# Walking through a nanobody interface with ribonuclease VapC

The target is ribonuclease VapC from Acidobacteriota, a member of a family known as the toxins of toxin-antitoxin systems. The site spans helices, strands and loops, and offers nonpolar side chains alongside accessible backbone and a few acidic residues.

Target sequence: MSVGRKPSVSSPVVLDTSAIVALLDEEPGADLVRSVIFNAAISAVTLAEAYSILSKRGQDGIAALSEIRFAIEHVIPFTEDQAETAGALRGPTKHAGLSLGDRACIALAIALGVELYTADRIWATLNLPCTIKLIR

Starting nanobody: QVQLQESGGGLVQPGGSLRLSCAASGSTDRIINMGWYRQAPGKQREQVATIASDGITIYADSVKGRFTISRDNAKNTVYLQMNSLKPEDTAVYYCNAAYRKVSYSTSDSWGQGTQVTVSS

In silico complex, binder last:
Amino acid sequence: MSVGRKPSVSSPVVLDTSAIVALLDEEPGADLVRSVIFNAAISAVTLAEAYSILSKRGQDGIAALSEIRFAIEHVIPFTEDQAETAGALRGPTKHAGLSLGDRACIALAIALGVELYTADRIWATLNLPCTIKLIR
Amino acid sequence: QVQLQESGGGLVQPGGSLRLSCAASGSTDRIINMGWYRQAPGKQREQVATIASDGITIYADSVKGRFTISRDNAKNTVYLQMNSLKPEDTAVYYCNAAYRKVSYSTSDSWGQGTQVTVSS
């Protein structure tokens, strides 16, 4: 990965679903997510995906996510401007299998001009109009 | 095809205030966000504050509570109100607009920069 001056960790970031799950499940990359979560934004769509995944784990999953929700500074509505961007991203990301939820996350990072943190390595191979930061 | 004109920098004592302005012209209906970045000598350019076209704002942690970004949509102008200035805020401040070129592709326009110096 690129080297040089260490990026400021005080800058806001966007997290995708895989980053949130990595934190909750103590996967590789969890420590990096933990270090930025108090200055993180997520899409309301990402939050919906996280709740969907964790609801399958019963009440313990929901409680764990609620604790993470408390730490997250911003949950951002999915807006019409973001929807236009997410729709436009379908063609360039279809070959990589990105879902609408993935594209909503990317659209938020574009809208805010911030880095997007993810565990999904294929995102870093796409020519996206936002900077992708791999957590692992 | 977005042009930016900055103003408002200067010399100020610690604890003072400044207001930066950045007027956008050209293809302004394609702007997706505008904001301010700064670069101090020997450091990389860093994001200070951004306002998205839908009004959502974000700030660098180091300026939260002291700086406020706002937008006058009728004038396509963004402002950065900088209060409680510290020597660490000394930098060249650059206005930025990110705008859509084609469907998903984006470009940035940058102002020429305005110096802010906070010195006792």

Every binding outcome here is computed from a predicted structure, and nothing is measured. Numbering runs sequentially along each chain, without an antibody scheme.

At the start, the binder's Asn33 (CDR1) and Gln47 (framework) hydrogen-bond to the target backbone between Ile110 and Gly113. In CDR2, Ile56 and Ile58 lie against target Leu112. In CDR3, Arg100 bonds to target Thr85, and Tyr104 rests on target Ala88, Leu89 and Pro92. Framework Lys64 forms a salt bridge with target Glu73. Each mutant is built on, and compared with, the best design so far, called the working design.

## R30S + S103G

The predicted effect of R30S + S103G is positive, and this mutant becomes the working design. Binder position 30, in CDR1, has no steady contact with the target as either arginine or serine. In CDR3, Ser103 only grazes target Ala88, and glycine gives up even that. The contacts do not explain the gain.

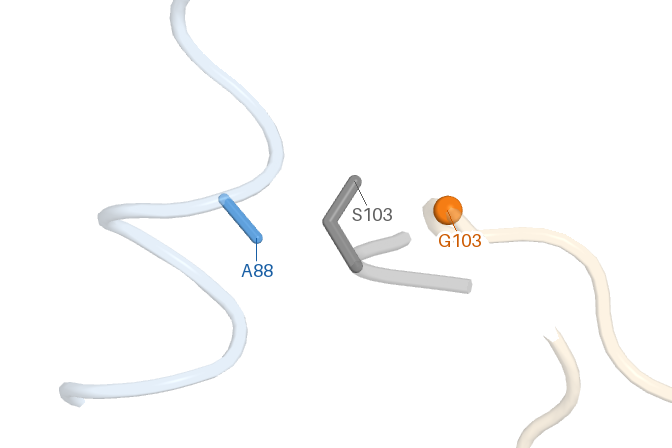
The S103G swap, with the old side chain in gray, the new residue in orange and target Ala88 in blue. Here and below, any dashes link polar atoms that lie close in one sampled model; a bond that most other predictions lack is treated as absent in the text.

## S53T + I58L + T106V

S53T + I58L + T106V is predicted to destabilize the complex severely, so it is dropped. In the working design, Ser53 hydrogen-bonds to target Asp81, Ile58 sits against target Pro12 and Leu112, and Thr106 in CDR3 meets target Pro129. The mutant cannot be placed with confidence, leaving its contacts unknown. Each swap looks conservative, yet each alters branching or polarity, and their effects cannot be separated here.

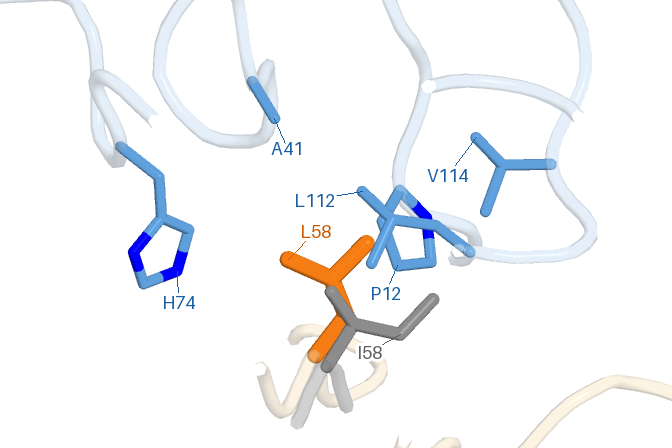
The I58L swap among target Pro12, Ala41, His74, Leu112 and Val114.

## I56S + K101L + D108E

Predicted affinity decreases with I56S + K101L + D108E, and the working design stands. Binder Ile56 makes nonpolar contact with target Ile76 and Leu112, whereas Lys101 and Asp108 in CDR3 have no lasting partners on the target. The mutant's binding position is uncertain. Serine offers less nonpolar surface, but the CDR3 swaps could also act through the shape or charge of their loop.

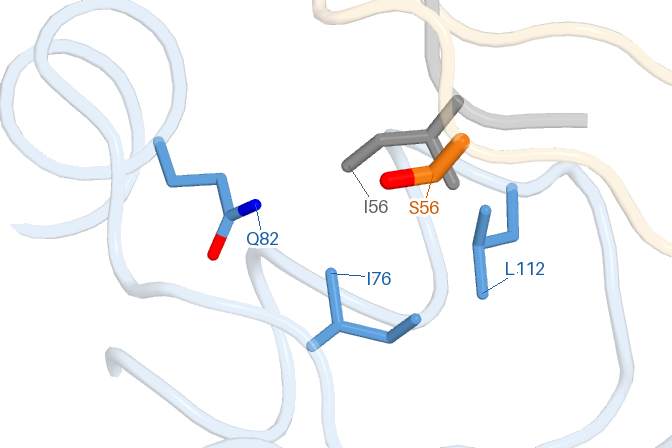
The I56S swap beside target Ile76, Gln82 and Leu112.

## I32P + I58T + T106G

I32P + I58T + T106G is predicted to be very damaging and is discarded. Binder Ile32, in CDR1, leans on target Ile110, Ile58 on target Pro12 and Leu112, and Thr106 on target Pro129. No reliable arrangement emerges after the swaps. All three reduce the nonpolar surface available for these contacts, and proline also constrains the backbone, so several losses may add up.

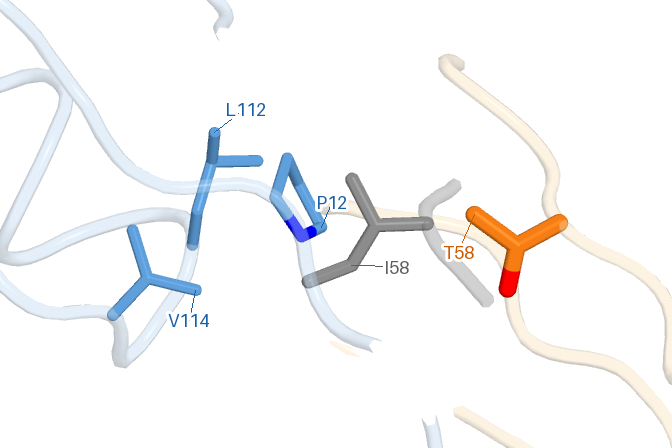
The I58T swap near target Pro12, Leu112 and Val114.

## Y59F + Y104K

For Y59F + Y104K the predicted effect is strongly negative, and neither swap is kept. Binder Tyr59, in CDR2, only brushes target Pro12 and Asn39, while Tyr104 lies against target Ala88 and Pro129 in the working design. Replacing that ring with a flexible, charged lysine plausibly suits the nonpolar patch poorly, although there is no trustworthy model of the mutant complex to confirm it.

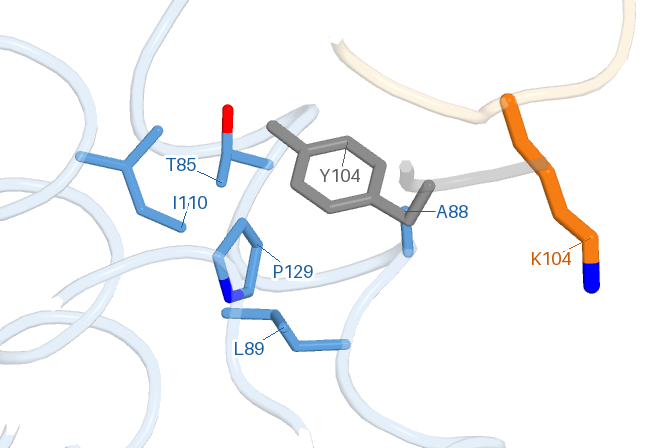
The Y104K swap, overlaid on the working design's pose, near target Ala88, Leu89 and Pro129.

## D54N + I58G

With D54N + I58G, predicted affinity decreases sharply and the mutant is set aside. Binder Asp54, in CDR2, hydrogen-bonds to target Thr79 but sits close to the like charge of target Asp81. Asparagine could in principle ease that repulsion. Glycine at 58, however, removes the whole side chain that meets target Pro12 and Leu112. The mutant's placement is unresolved, and either swap could be responsible.

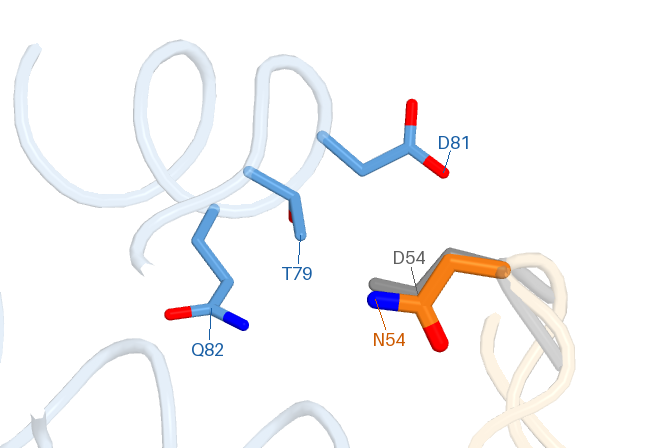
The D54N swap, overlaid on the working design's pose, with target Thr79, Asp81 and Gln82.

## D54Y + I56R + Y59S

D54Y + I56R + Y59S is predicted to destabilize the complex greatly and goes no further. Tyrosine replaces the binder aspartate bonded to target Thr79, arginine replaces the isoleucine facing target Ile76 and Leu112, and serine replaces a lightly engaged ring. The new contacts cannot be read reliably, but so much added bulk and charge may be hard to fit between CDR2 and the target.

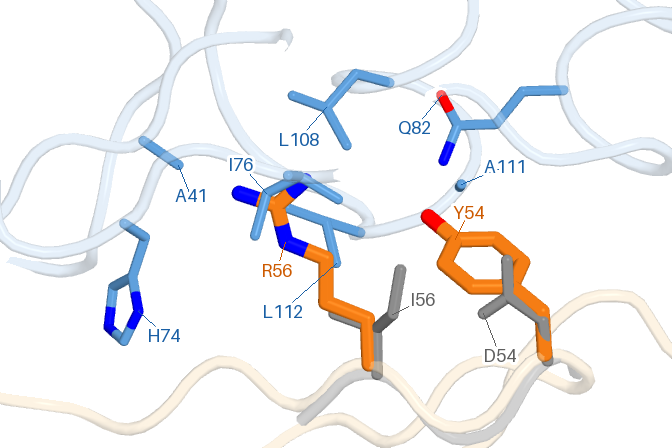
The D54Y and I56R swaps, superimposed on the working design's pose, near target Ile76, Gln82 and Leu112.

## D54N + Y59R + Y104F

The predicted effect of D54N + Y59R + Y104F is heavily negative, leaving the working design unchanged. The swaps alter the binder's partner for target Thr79, put a charge near target Pro12 and Asn39, and remove the hydroxyl from the ring on target Ala88 and Pro129. No dependable binding mode results. With two other swaps present, this does not show that the Tyr104 hydroxyl is needed.

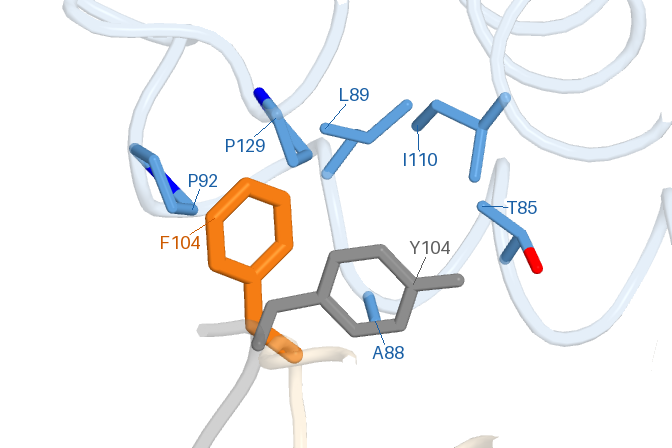
The Y104F swap with target Ala88, Leu89, Pro92 and Pro129.

## N33Q + A52P + D54N

N33Q + A52P + D54N is predicted to be highly damaging and is rejected. Binder Asn33 bonds to the backbone of target Ile110 and Ala111, Ala52 in CDR2 just reaches Ala111, and Asp54 bonds to target Thr79. The mutant finds no convincing position. Hydrogen bonds to backbone demand precise geometry, so the longer glutamine may overshoot, and proline may distort CDR2. D54N has now appeared in three losing mutants, though never alone.

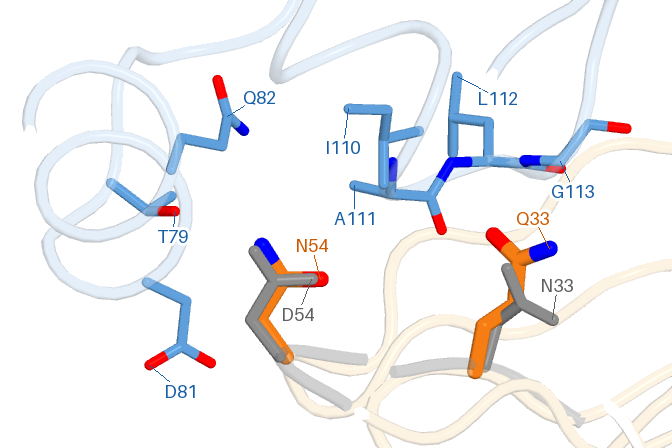
The N33Q and D54N swaps, overlaid on the working design's pose, with target Thr79, Asp81, Ile110 and Ala111.

## A52W + Y59F

Predicted affinity decreases steeply for A52W + Y59F, which is not carried forward. Both original residues make only glancing contact, binder Ala52 with target Ala111 and Tyr59 with target Pro12 and Asn39. Light contact need not mean spare room, however. Crowding by the much larger tryptophan is a reasonable inference, though the mutant's bound geometry is unclear.

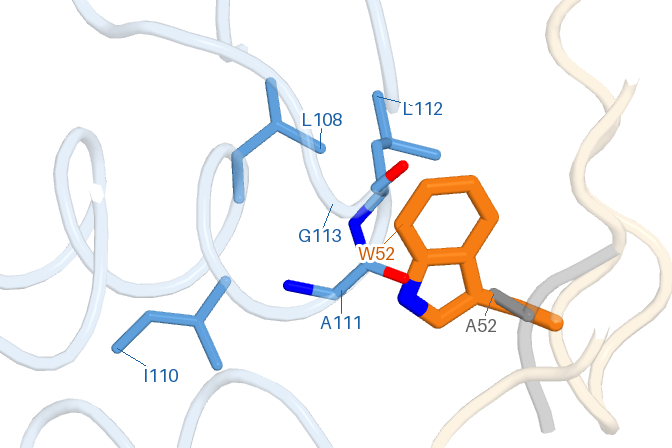
The A52W swap, superimposed on the working design's pose, beside target Ile110, Ala111 and Leu112.

## I58T + Y59D + Y104D

I58T + Y59D + Y104D has a strongly negative predicted effect, and the working design is retained. Binder Ile58 and Tyr104 both face nonpolar groups, target Pro12 and Leu112 for one and Ala88 and Pro129 for the other, while Tyr59 is peripheral. The mutant does not settle into a credible complex. Burying polar and especially charged groups means stripping away their water, a cost these surfaces probably cannot repay.

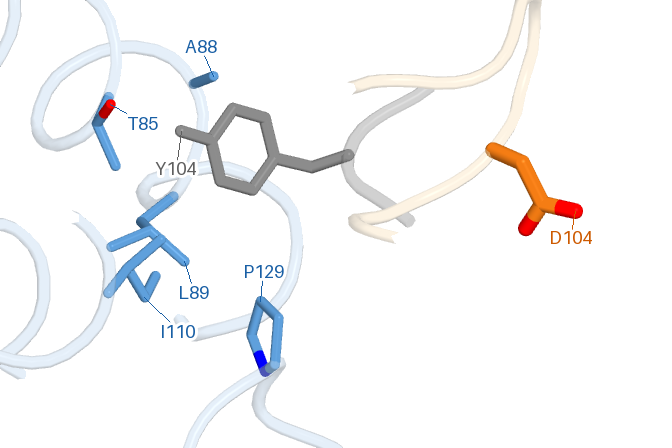
The Y104D swap, overlaid on the working design's pose, near target Ala88, Leu89 and Pro129.

## I56S + I58L + A98G

I56S + I58L + A98G is predicted to stabilize the complex greatly and becomes the working design. Binder Leu58 keeps the contact with target Pro12 and trades Leu112 for Ala41 and His74. Ser56 now only skims target Ile76 and Leu112. Position 98, in CDR3, has no steady target contact before or after.

Other contacts shift too. Binder Asn33 gains contact with target Leu112, Thr50 in CDR2 bonds to the Leu112 backbone, and Lys64 bonds to the backbone of target Phe38. Hydrogen bonds are lost from binder Gln47 to the Leu112 backbone, from Ser53 to target Asp81 and from Asp54 to target Thr79. This suggests that the nanobody reseats itself. I56S and I58L each appeared in a losing mutant, so context evidently matters, and no single swap can take the credit.

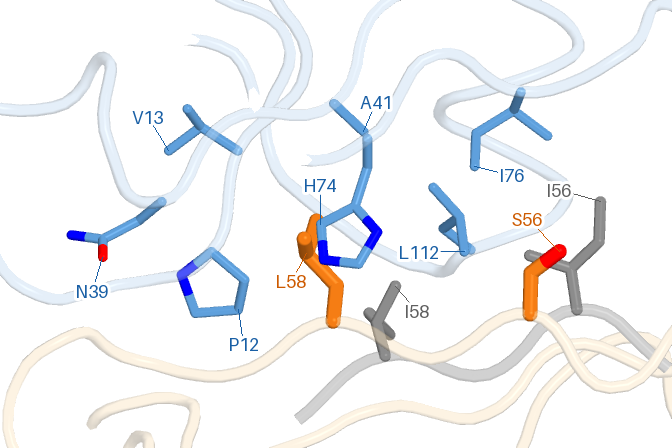
The I58L and I56S swaps among target Pro12, Ala41, His74, Ile76 and Leu112.

## I32F + A52V

I32F + A52V is predicted to be severely damaging, so the new working design stays. Binder Ile32 rests on target Ile110, and Ala52 lightly meets target Ala111 and Leu112. Both replacements are nonpolar but larger, and the mutant cannot be located reliably on the target. Proline, tryptophan and valine at 52 have all accompanied large losses, which suggests limited space without proving it.

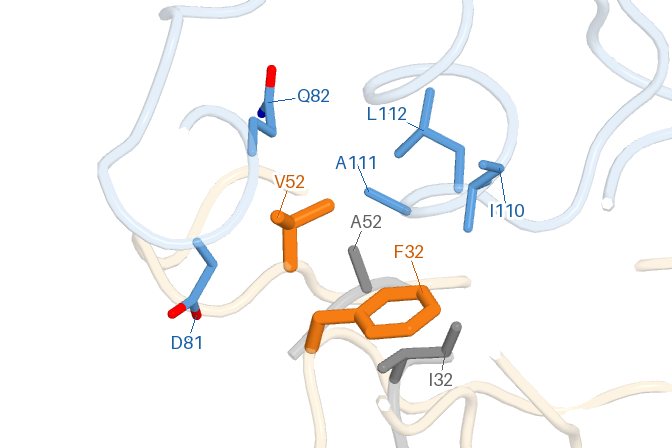
The I32F and A52V swaps near target Ile110, Ala111 and Leu112.

## I32F + T50W + R100Q

With I32F + T50W + R100Q, predicted affinity decreases greatly, and the swaps are dropped. Binder Ile32 contacts target Ile110, Thr50 both lies against target Leu112 and bonds to its backbone, and Arg100 bonds to target Thr85. What replaces these contacts is uncertain. Tryptophan is unlikely to reproduce threonine's compact hydrogen bond, and glutamine may lack arginine's reach.

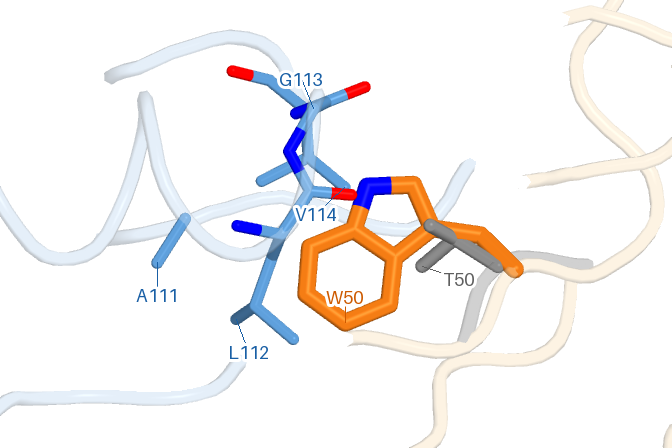
The T50W swap, overlaid on the working design's pose, with target Ala111, Leu112, Gly113 and Val114.

## Y59F + S105R + D108E

Y59F + S105R + D108E is predicted to be advantageous and takes over as the working design. Binder Phe59 keeps tyrosine's faint contacts with target Pro12 and Asn39 but not Ser10, and neighboring Ala60 also loses contact with Ser10. CDR3 positions 105 and 108 have no steady partners on the target in either form. Nothing in these contacts accounts for the improvement. It does suggest that Y59F was not the main problem when paired with Y104K or A52W.

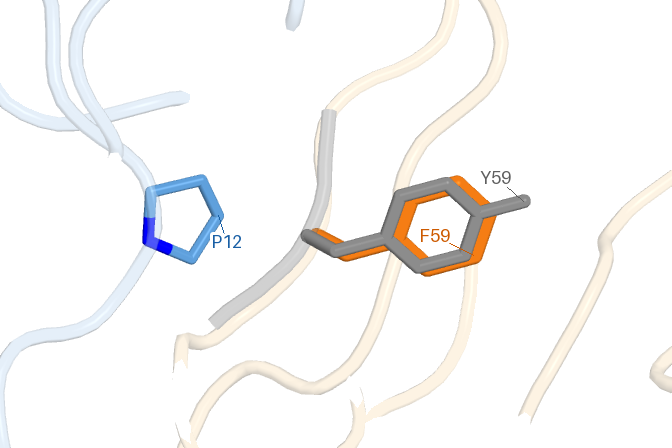
The Y59F swap beside target Pro12.

## T50N + L58I + Y104N

The predicted effect of T50N + L58I + Y104N is sharply negative, and the mutant is discarded. Three engaged binder residues change together: Thr50 on target Leu112, Leu58 on target Pro12, Ala41 and His74, and Tyr104 on target Ala88, Leu89, Pro92 and Pro129. No well-defined complex is predicted. Asparagine probably cannot cover the ring's patch, and isoleucine, workable in earlier designs, may fit the rearranged interface less well.

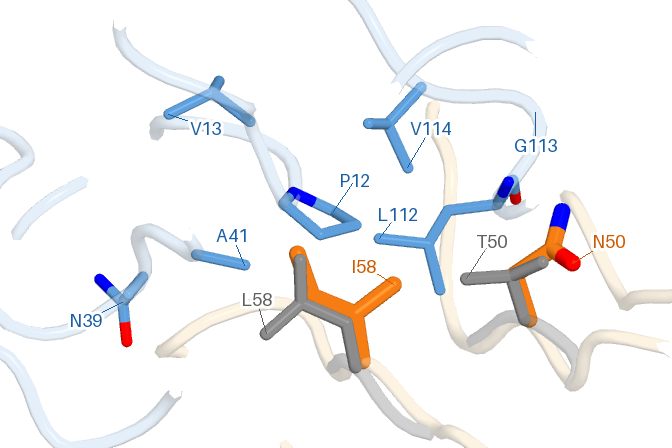
The L58I and T50N swaps, superimposed on the working design's pose, near target Pro12, Ala41 and Leu112.

## L58E + R100Y + G103V

L58E + R100Y + G103V is predicted to destabilize the complex strongly and is not kept. Glutamate brings a charge to where binder Leu58 meets target Pro12, Ala41 and His74. Tyrosine replaces the arginine bonded to target Thr85, and valine adds bulk where Gly103 grazes target Ala88. A buried charge is one plausible cause, but the mutant's placement is too doubtful to tell.

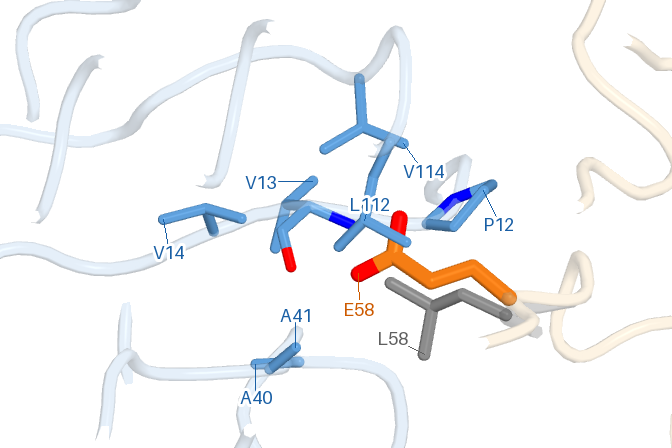
The L58E swap, overlaid on the working design's pose, among target Pro12, Ala41, Leu112 and Val114.

## S56R + L58R + G103T

Predicted affinity decreases by a wide margin for S56R + L58R + G103T, so the working design holds. Binder Ser56 lies at the edge of target Ile76 and Leu112, Leu58 fits against target Pro12, Ala41 and His74, and Gly103 skims target Ala88. The mutant has no clear bound orientation. Two long, positive side chains would probably crowd this largely nonpolar surface, and threonine could also restrict CDR3.

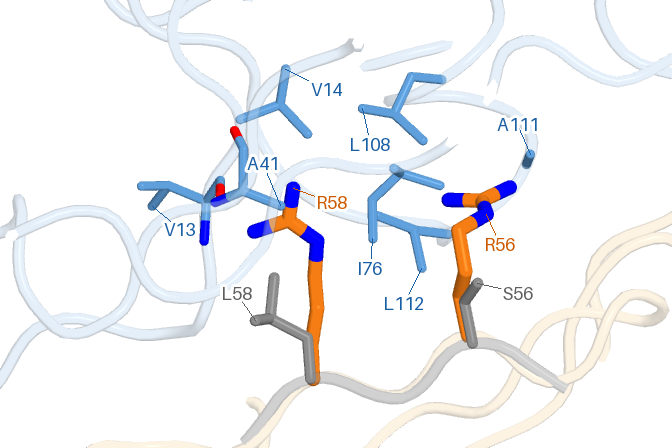
The L58R and S56R swaps, superimposed on the working design's pose, near target Ala41, Ile76 and Leu112.

## The resulting design

The best design overall carries R30S + I56S + I58L + Y59F + A98G + S103G + S105R + D108E. Its predicted affinity is far above that of the start, and its interface is modelled with confidence.

Final nanobody: QVQLQESGGGLVQPGGSLRLSCAASGSTDSIINMGWYRQAPGKQREQVATIASDGSTLFADSVKGRFTISRDNAKNTVYLQMNSLKPEDTAVYYCNAGYRKVGYRTSESWGQGTQVTVSS

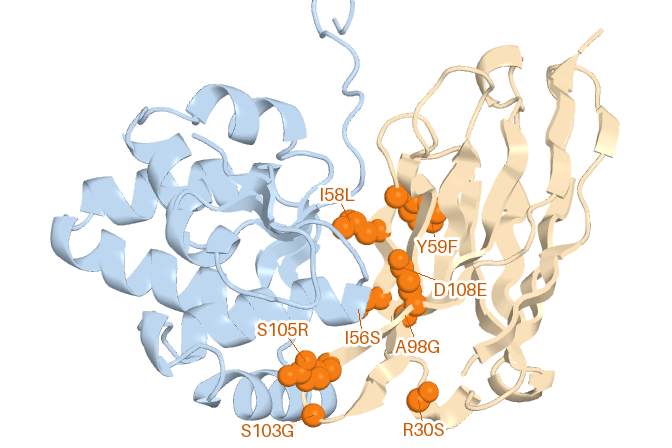
The whole final complex, with the target in pale blue, the binder in pale orange and side chains that differ from the start as orange spheres.

## What this target wants from a binder

The predictions favor compact polar side chains that bond to the target backbone from Ile110 to Gly113, supplied by binder Asn33 and Thr50 with help from Gln47. Around them they favor well-fitted nonpolar contacts: Ile32 on target Ile110, Leu58 on target Pro12, Ala41 and His74, and the Tyr104 ring across target Ala88, Leu89, Pro92 and Pro129, with Thr106 also on Pro129. Leucine at 58 is favored in company with the small Ser56 and Gly98. Long, basic residues provide further polar links, Arg100 to target Thr85 and Lys64 to target Glu73 and the Phe38 backbone.

The predictions disfavor mutants with polar, charged or absent side chains at binder position 58, nonaromatic polar residues at 104, larger residues at 32, 50 or 52, or arginine at 56. Every mutant combines swaps, so these preferences are inferred from patterns, and a swap that loses in one combination may still be favored in another.